The target is the lipoprotein-releasing system ATP-binding protein LolD from Rhodopseudomonas palustris.

Target sequence: MEQGAEDIPVVYLHDIKRQYTQGEATLTILNGAKLALWAGQSVALVAPSGSGKSTLLHIAGLLEHPDEGEVYVSGAATTALTDAERTQIRRTDIGFVYQSHRLLPEFTALENVMMPQMIRGLKRSETVSRAKEILAYLGLADRITHRPSELSGGEQQRVAIARAVANAPRVLFADEPTGNLDPHTADHVFKALTQLVKATQVAMLIATHNMELAGRMDRRVSIEDGVIVELE

Starting nanobody (VHH) sequence: QWQLVESGGGLVQAGGSLRLSCTASGFTLPIDLMGWYRQTAGNEREWVALIPRKGVPYYADSVKGRFTISRDNAKNTVYLQMNSLKPEDTAVYYCTAAIGLPDTLREQYWGQGTPVTVSS

The two are predicted to dock like this:
């Protein structure tokens, strides 16, 4: 079994630089970051608060432009694309999960998972069917008509995961997805994420400070002096 | 400053029709999804109809076949044509707008509501 030169990462960051000017100071966040994410691979990004974890995820997910460098999605460069073209990639190929679930409070779990499919323009029958299947897979079949206020924190986060994968993305970015949860609930949500990687072969990058959870993933990376370092 | 301004509500006899409209102004980003929810006293808002910038509209089962939603993107206006109205349709109808990607930057906005009363 060989991996020829034709294997292409789902996401590849090439020499990514990013800095902010705040008042009179310049803060360099990324200074030549390189990272490849592969289908079916889970990667933990382990770094302290304020190290640039969210910035890295936002750049990799096409939510923020780098100052220099290139982001490739399935081998295609993205920095020269129009906003419309980048938006199309995000709609079809990229999913996000945040520490705060950001569910729409007036919408049910089902409706929250339907919304990304509606925005993509899918037919209603497909939208409802997919949302129900994903929610059932995540153990929420009995909860699809509940609003976020009627769900536990772990259930809310699993709805947010369902929403993030509703369009069958190639890559999933998660920014501290268990950070607001007690340890037992956090383990349950983490298992849901890892089960999705196995079931769908999605590439996954999770920013976390939880070393126990990071130790259970395929790879671990950190940010040191603005560059990405592989950890053992 | 953003606004969602509804109009077209009122009192109508059962079997009658009303046309609601909602105009969005002051938004700096394209509105991805517009539509209507309704609320009776003491209850949660319930979905009526939603329409994306592109694609087909989505309807609640209770209104399918009777209500038609349409959208004029150039005017940032959404319309709800309500035909064959029933007393059960009596509610405050709220315009809603959503901006952002499905799972990252989701902002949802609501109008002040326009009352619809259907008398028998």
């Amino acid at each position: 079994m060989e991996q020829g030169a034709e294997d292409i990462p789902v996401v590849y960051l090439h020499d990514i630089k990013r800095q902010y000017t705040q008042g009179e100071a310049t803060l360099t966040i990324l200074n030549g970051a390189k990272l490849a994410l592969w289908a079916g691979q889970s990667v933990a990004l382990v770094a302290p608060s304020g190290s640039g974890k969210s910035t890295l995820l936002h750049i990799a997910g096409l939510l923020e432009h780098p100052d220099e460098g290139e982001v490739y999605v399935s081998g295609a460069a993205t920095t020269a694309l129009t906003d419309a073209e980048r938006t199309q990639i995000r709609r079809t190929d990229i999913g996000f999960v945040y520490q705060s679930h950001r569910l729409l409070p007036e919408f049910t779990a089902l409706e929250n998972v339907m919304m990304p499919q509606m925005i993509r323009g899918l037919k209603r029958s497909e939208t409802v069917s997919r949302a129900k299947e994903i929610l059932a897979y995540l153990g929420l079949a009995d909860r699809i008509t509940h609003r976020p206020s009627e769900l536990s924190g772990g259930e809310q986060q699993r709805v947010a995961i369902a929403r993030a994968v509703a369009n069958a993305p190639r890559v999933l970015f998660a920014d501290e997805p268990t950070g607001n949860l007690d340890p037992h609930t956090a383990d349950h949500v983490f298992k849901a994420l890892t089960q999705l990687v196995k079931a769908t072969q999605v590439a996954m990058l999770i920013a976390t400070h939880n070393m126990e959870l990071a130790g259970r993933m395929d790879r671990r990376v950190s940010i040191e002096d603005g560059v990405i370092v592989e950890l053992e | 400053q953003w606004q969602l301004v509804e109009s077209g509500g009122g009192l109508v006899q059962a079997g009658g029709s009303l046309r609601l409209s909602c105009t969005a102004s002051g938004f700096t980003l394209p509105i991805d999804l517009m539509g209507w929810y309704r609320q009776t006293a003491g209850n949660e808002r319930e979905w009526v109809a939603l329409i994306p910038r592109k694609g087909v509209p989505y309807y609640a089962d209770s209104v399918k076949g009777r209500f038609t939603i349409s959208r004029d993107n150039a005017k940032n206006t959404v319309y709800l044509q309500m035909n064959s109205l029933k007393p059960e349709d009596t509610a405050v109808y709220y315009c809603t707008a959503a901006i952002g990607l499905p799972d990252t930057l989701r902002e949802q906005y609501w109008g002040q509501g326009t009352p619809v009363t259907v008398s028998s």

All structures and changes in binding described here come from prediction, not measurement.

## Mutant 1: D32K

D32K, in CDR1, is expected to give a weaker binder. The original aspartate forms a salt bridge with target R91 and rests against I119, whereas the mutant cannot be placed reliably on LolD. Repulsion between lysine and R91 is a likely cause. The starting sequence remains the working design.

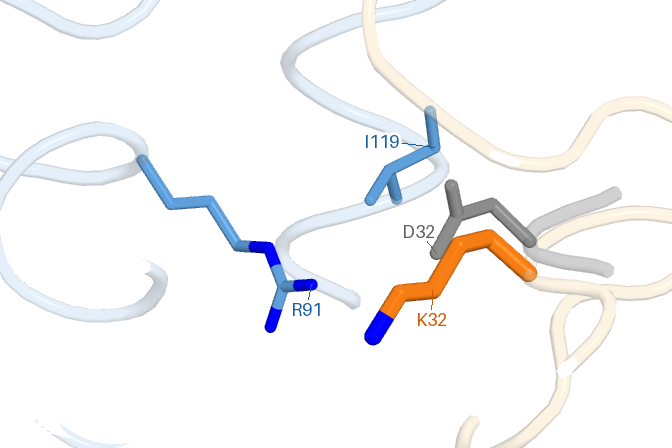
Binder edit D32K, with the old side chain in gray, the new one in orange and target R91 and I119 in blue. In every panel, a dashed line is a polar contact in that particular model; some don't hold up in repeat predictions, and the text doesn't count them.

## Mutant 2: T104G+L105S

The CDR3 pair T104G+L105S also weakens predicted binding and is dropped. Binder T104 lies against target F96 and hydrogen-bonds through its backbone to target R102, which binder L105 only grazes. The mutant has no dependable modelled position. Smaller side chains may loosen the loop, but neither edit can be singled out.

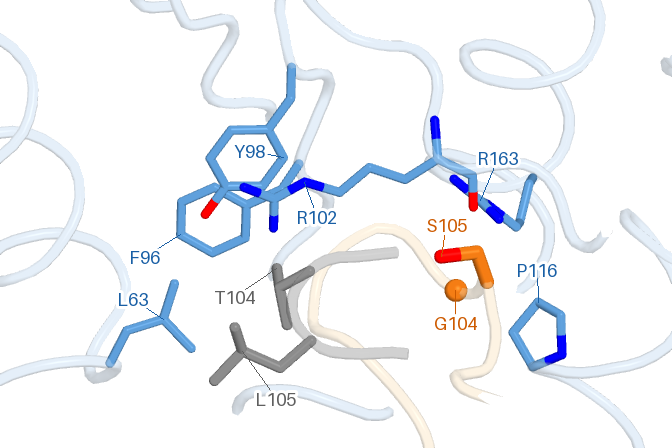
T104G+L105S superimposed on the working design's pose, near target F96, Y98 and R102.

## Mutant 3: V56Y

With V56Y in CDR2, the nanobody is expected to be a stronger binder, and this mutant becomes the working design. Valine brushes target L122, while tyrosine makes no consistent contact in this model. Binder L33 also loses target M118, and binder E44 and R45 lose target R147. These contacts do not explain the gain.

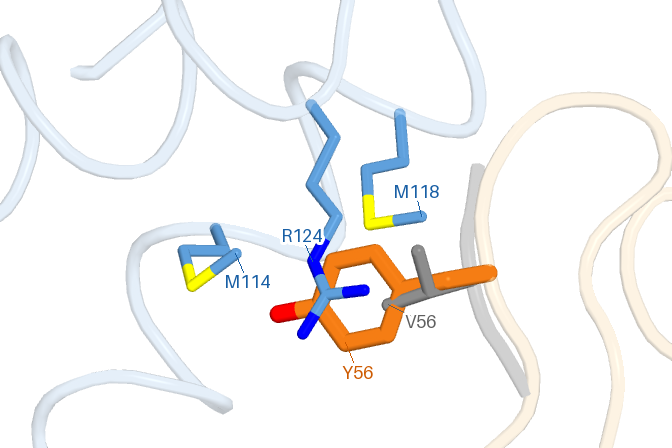
V56Y, with the previous binder superimposed on the new pose, near target M114, M118 and R124.

## Mutant 4: Y56R

A much weaker binder is expected from Y56R, so tyrosine stays. The mutant cannot be positioned with confidence, although the tyrosine had no persistent contact to lose. A positive charge may be unwelcome near target K123 and R124, but that is an inference.

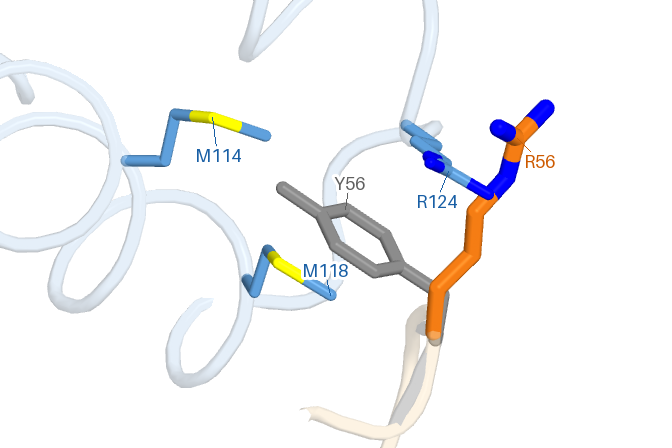
Y56R overlaid on the working design's pose, with target M114, M118 and R124.

## Mutant 5: L105W

L105W, in CDR3, is expected to make a stronger binder and joins the working design. Leucine lightly touches target L63 and R90, and tryptophan has equally marginal contact with target L104 and I119. The larger ring may fill space better, though the contacts offer no clear explanation.

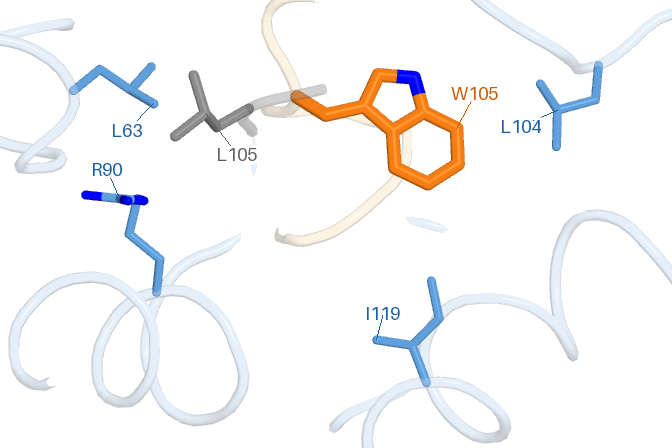
L105W among target L63, R90, L104 and I119.

## Mutant 6: R106L

Predicted binding is about the same after the CDR3 edit R106L, which is not kept. Arginine has no stable partner, whereas leucine meets the hydrophobic target residues L104, M115 and I119. The nanobody shifts, bringing its Y37 onto target F107 and its E44 and R45 back to target R147. Meanwhile, binder W47 and L50 leave F107, and binder L29 leaves target A84. The gains and losses may cancel.

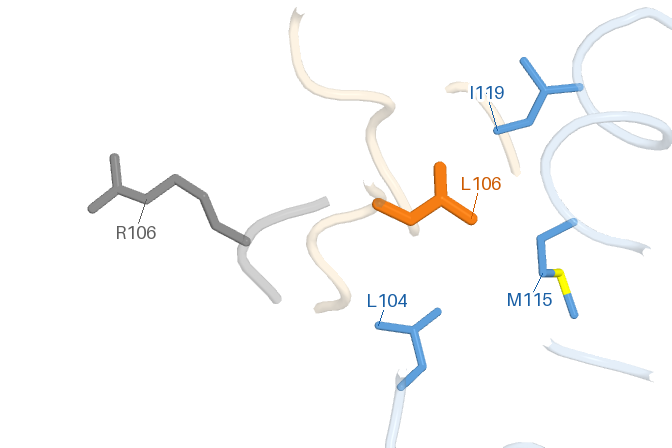
R106L beside target L104, M115 and I119, with the previous binder overlaid on the new pose.

## Mutant 7: A98I+R106F

The CDR3 mutant A98I+R106F is expected to be a much stronger binder and becomes the working design. Neither original residue holds a steady contact. Isoleucine now sits against target F107 and M115, while phenylalanine reaches target L104, M115, P116, I119 and R163.

The pose shifts, with the same gains and losses elsewhere as for R106L. The advantage therefore probably comes from fuller coverage of this largely hydrophobic patch, although the share due to each edit is unknown.

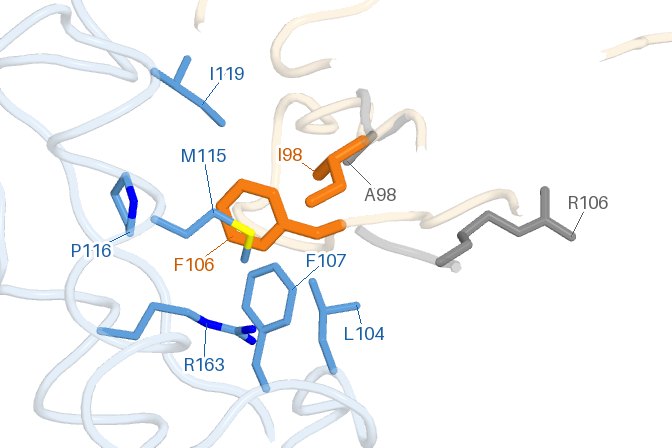
A98I+R106F with target L104, F107, M115, P116, I119 and R163, the previous binder aligned to the new pose.

## Mutant 8: D103I

D103I, in CDR3, leaves expected binding essentially unchanged and is not adopted. Aspartate lies against target L63 and Y98. Isoleucine keeps the L63 contact and hydrogen-bonds to Y98 through its own backbone, with mixed changes elsewhere. The negative charge appears dispensable here.

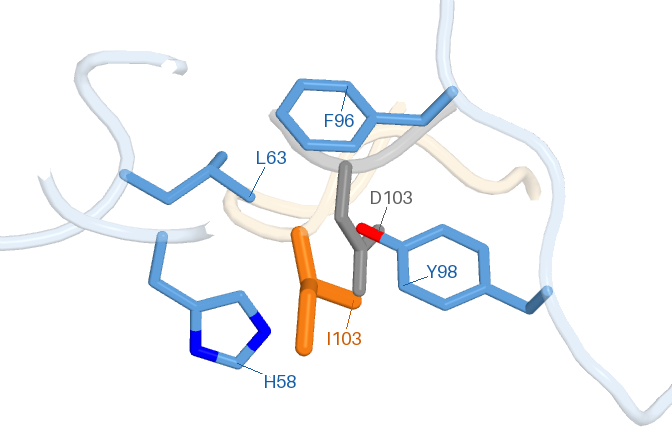
D103I near target H58, L63, F96 and Y98.

## Mutant 9: Y58R

The CDR2 edit Y58R is expected to yield a much weaker binder and is discarded. Tyrosine nestles among target M114, M118, K123, R124 and T127, hydrogen-bonding to T127 and the backbone of L122 and K123. Arginine retains the hydrogen bonds but packs against only M118 and R124. Binder K64 also approaches the like-charged target R124. Lost ring packing and extra positive charge beside a basic surface plausibly account for the drop.

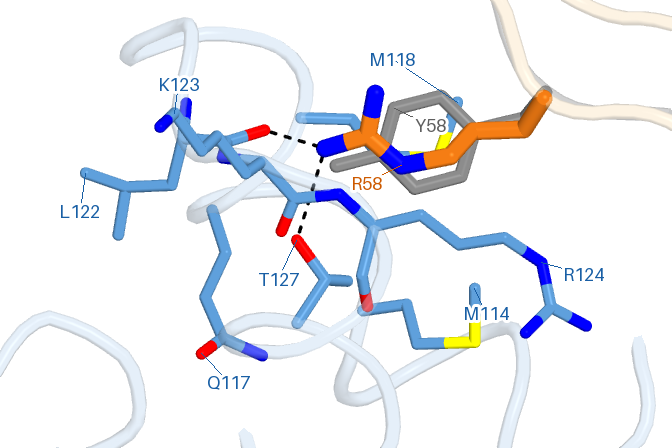
Y58R with target M114, M118, L122, K123, R124 and T127.

## Mutant 10: D32N

Neither stronger nor weaker binding is expected from D32N in CDR1, and the working design keeps aspartate. Asparagine gives up the salt bridge to target R91 but still touches I119, while binder P52 and Y56 gain contacts with target G121. The salt bridge seems either to contribute little or to be compensated.

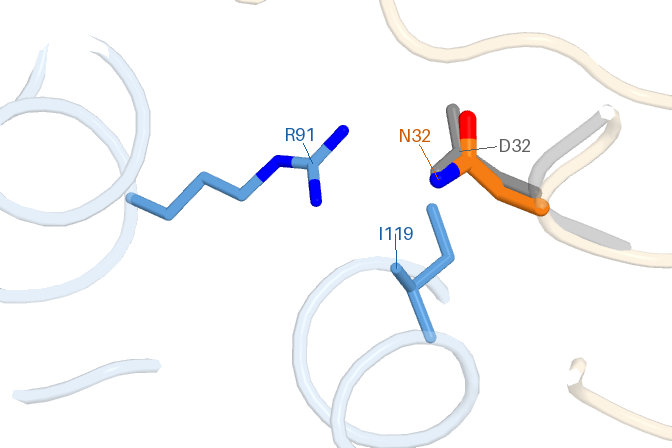
D32N beside target R91 and I119.

## Mutant 11: L33W

With L33W in CDR1, the nanobody is expected to be a far weaker binder, so leucine is retained. Leucine fits against target M115, M118 and I119. Tryptophan loses M115, though it adds a hydrogen bond to the M118 backbone. Binder Y58 also loses its hydrogen bond to target T127, and binder F106 loses target R163, suggesting that the bulky ring disturbs its neighbours.

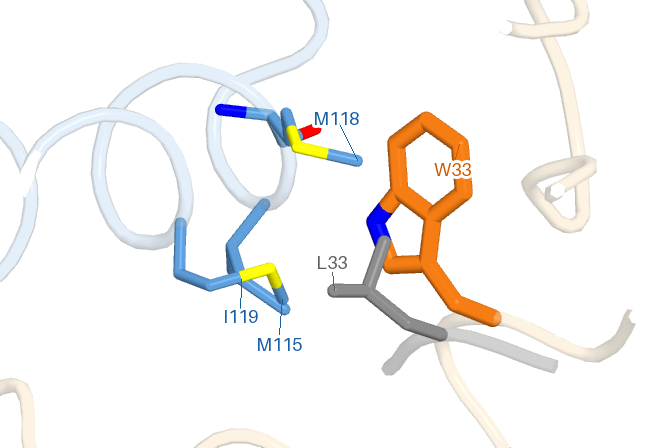
L33W against target M115, M118 and I119.

## Mutant 12: G55Y

G55Y, in CDR2, gives a weaker predicted binder and is set aside. Both residues merely skim target G121, so the ring adds no real packing. Elsewhere, binder Y58 loses a hydrogen bond and binder K64 moves near target R124. Glycine may permit a loop shape that tyrosine strains.

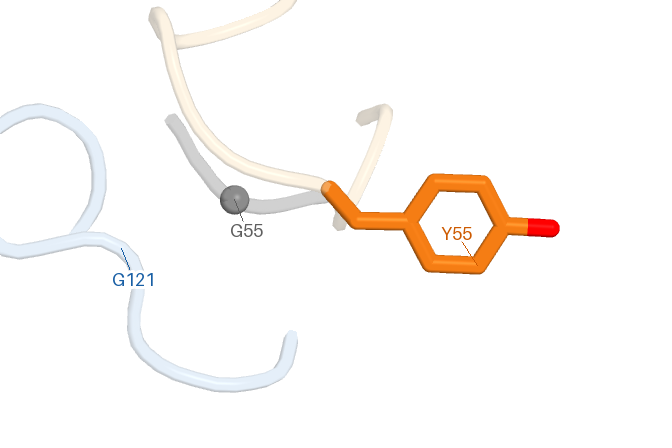
G55Y next to target G121.

## Mutant 13: D32S

The CDR1 mutant D32S is expected to bind about as well as the working design and is not carried forward. Serine preserves contact with target I119 and loses the R91 salt bridge. Together with D32N and D32K, this suggests that the site tolerates small neutral residues better than a long, positive one.

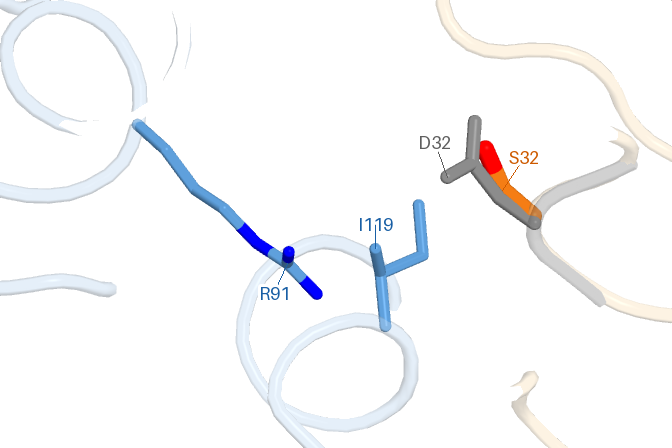
D32S with target R91 and I119.

## Mutant 14: T104A

T104A, in CDR3, makes little difference to predicted binding, and threonine stays. Its hydrogen bond to the backbone of target F96 disappears, and alanine finds no lasting contact. A new backbone hydrogen bond from binder D103 to target Y98 may offset the loss.

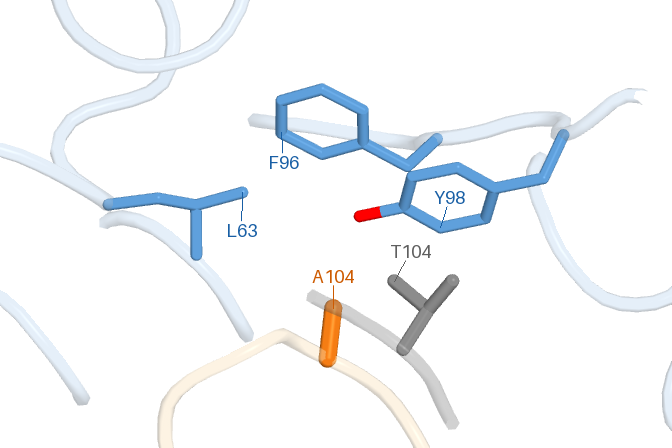
T104A near target L63, F96 and Y98.

## Mutant 15: Y58M+T104D

A weaker binder is expected from Y58M+T104D, spanning CDR2 and CDR3, and neither edit is kept. Methionine preserves much of the tyrosine's packing but none of its hydrogen bonds to target L122, K123 and T127. Aspartate maintains the bond to the target F96 backbone and adds packing there. The contacts point toward binder position 58, but the pair does not isolate it.

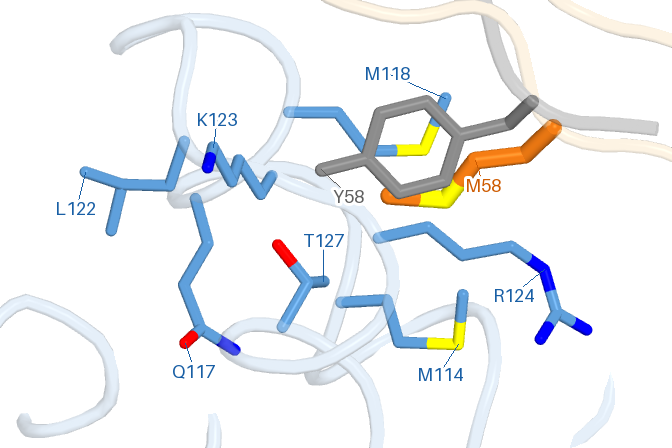
The Y58M edit of this pair, with target M114, M118, L122, K123, R124 and T127.

## Mutant 16: D32T+Y58M

D32T+Y58M, in CDR1 and CDR2, is expected to be a much weaker binder and is rejected. Threonine keeps target I119 but loses the R91 salt bridge. Methionine touches only target E111 and M118, again without hydrogen bonds, and binder I98, P102 and D103 each lose packing. Weakening two sites together may unsettle the interface, though their separate effects are unresolved.

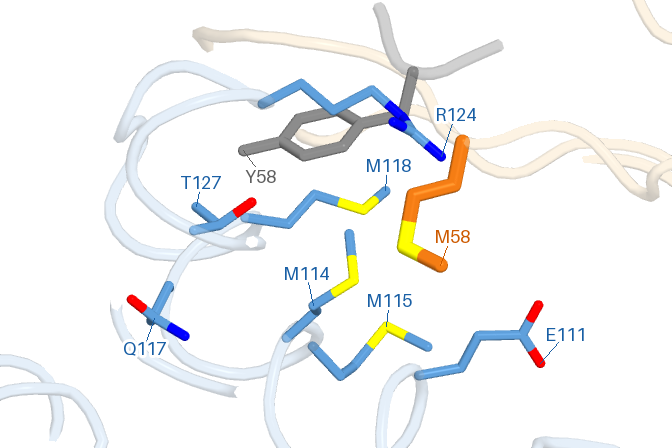
The Y58M edit of this pair, near target E111, M114, M118, R124 and T127.

## Mutant 17: G100E

G100E, in CDR3, is expected to produce a stronger binder and enters the working design. Glycine scarcely reaches target R91, whereas glutamate lies along it and forms a salt bridge. Binder L50 and P52 gain packing while L33, P102 and F106 lose some. The added charge pairing is the likeliest source of the improvement.

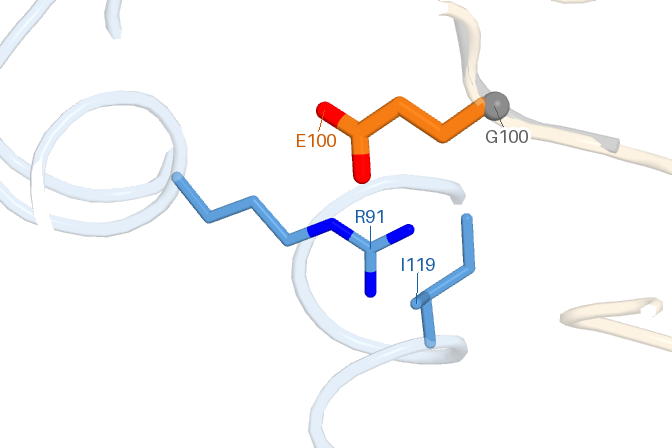
G100E beside target R91 and I119.

## The overall best design

The best design carries V56Y+A98I+G100E+L105W+R106F. It is expected to be a much stronger binder than the starting nanobody, and its interface is modelled with confidence.

Final sequence: QWQLVESGGGLVQAGGSLRLSCTASGFTLPIDLMGWYRQTAGNEREWVALIPRKGYPYYADSVKGRFTISRDNAKNTVYLQMNSLKPEDTAVYYCTAIIELPDTWFEQYWGQGTPVTVSS

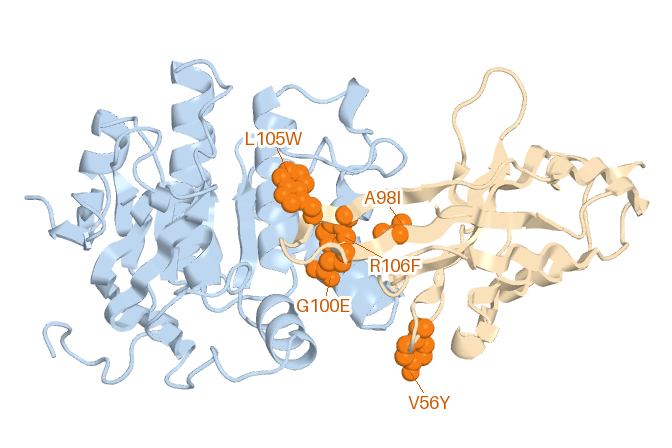
The whole final complex, with the target in pale blue, the binder in pale orange and side chains that differ from the start as orange spheres.

## What LolD wants from a binder

The predictions favor broad hydrophobic coverage of target L104, F107, M115 and I119, supplied jointly by binder I98 and F106. Leucine at 106 alone brings no gain. Nearby, binder position 33 suits leucine over tryptophan. Position 58 favors tyrosine, which combines ring packing around target M118 with hydrogen bonds to target L122, K123 and T127.

Aromatic residues are also favored at binder positions 56 and 105. Although they make little contact when introduced, in the final model Y56 lies against target L122 and K123, and W105 against target Y98, S100, H101 and R102. Glutamate at binder position 100 complements target R91, while positions 32, 103 and 104 tolerate some neutral replacements.

The predictions argue against positive side chains at binder positions 32, 56 and 58, which lie near basic target residues. They also disfavor bulky rings at 33 and 55, and trimming 104 and 105 together.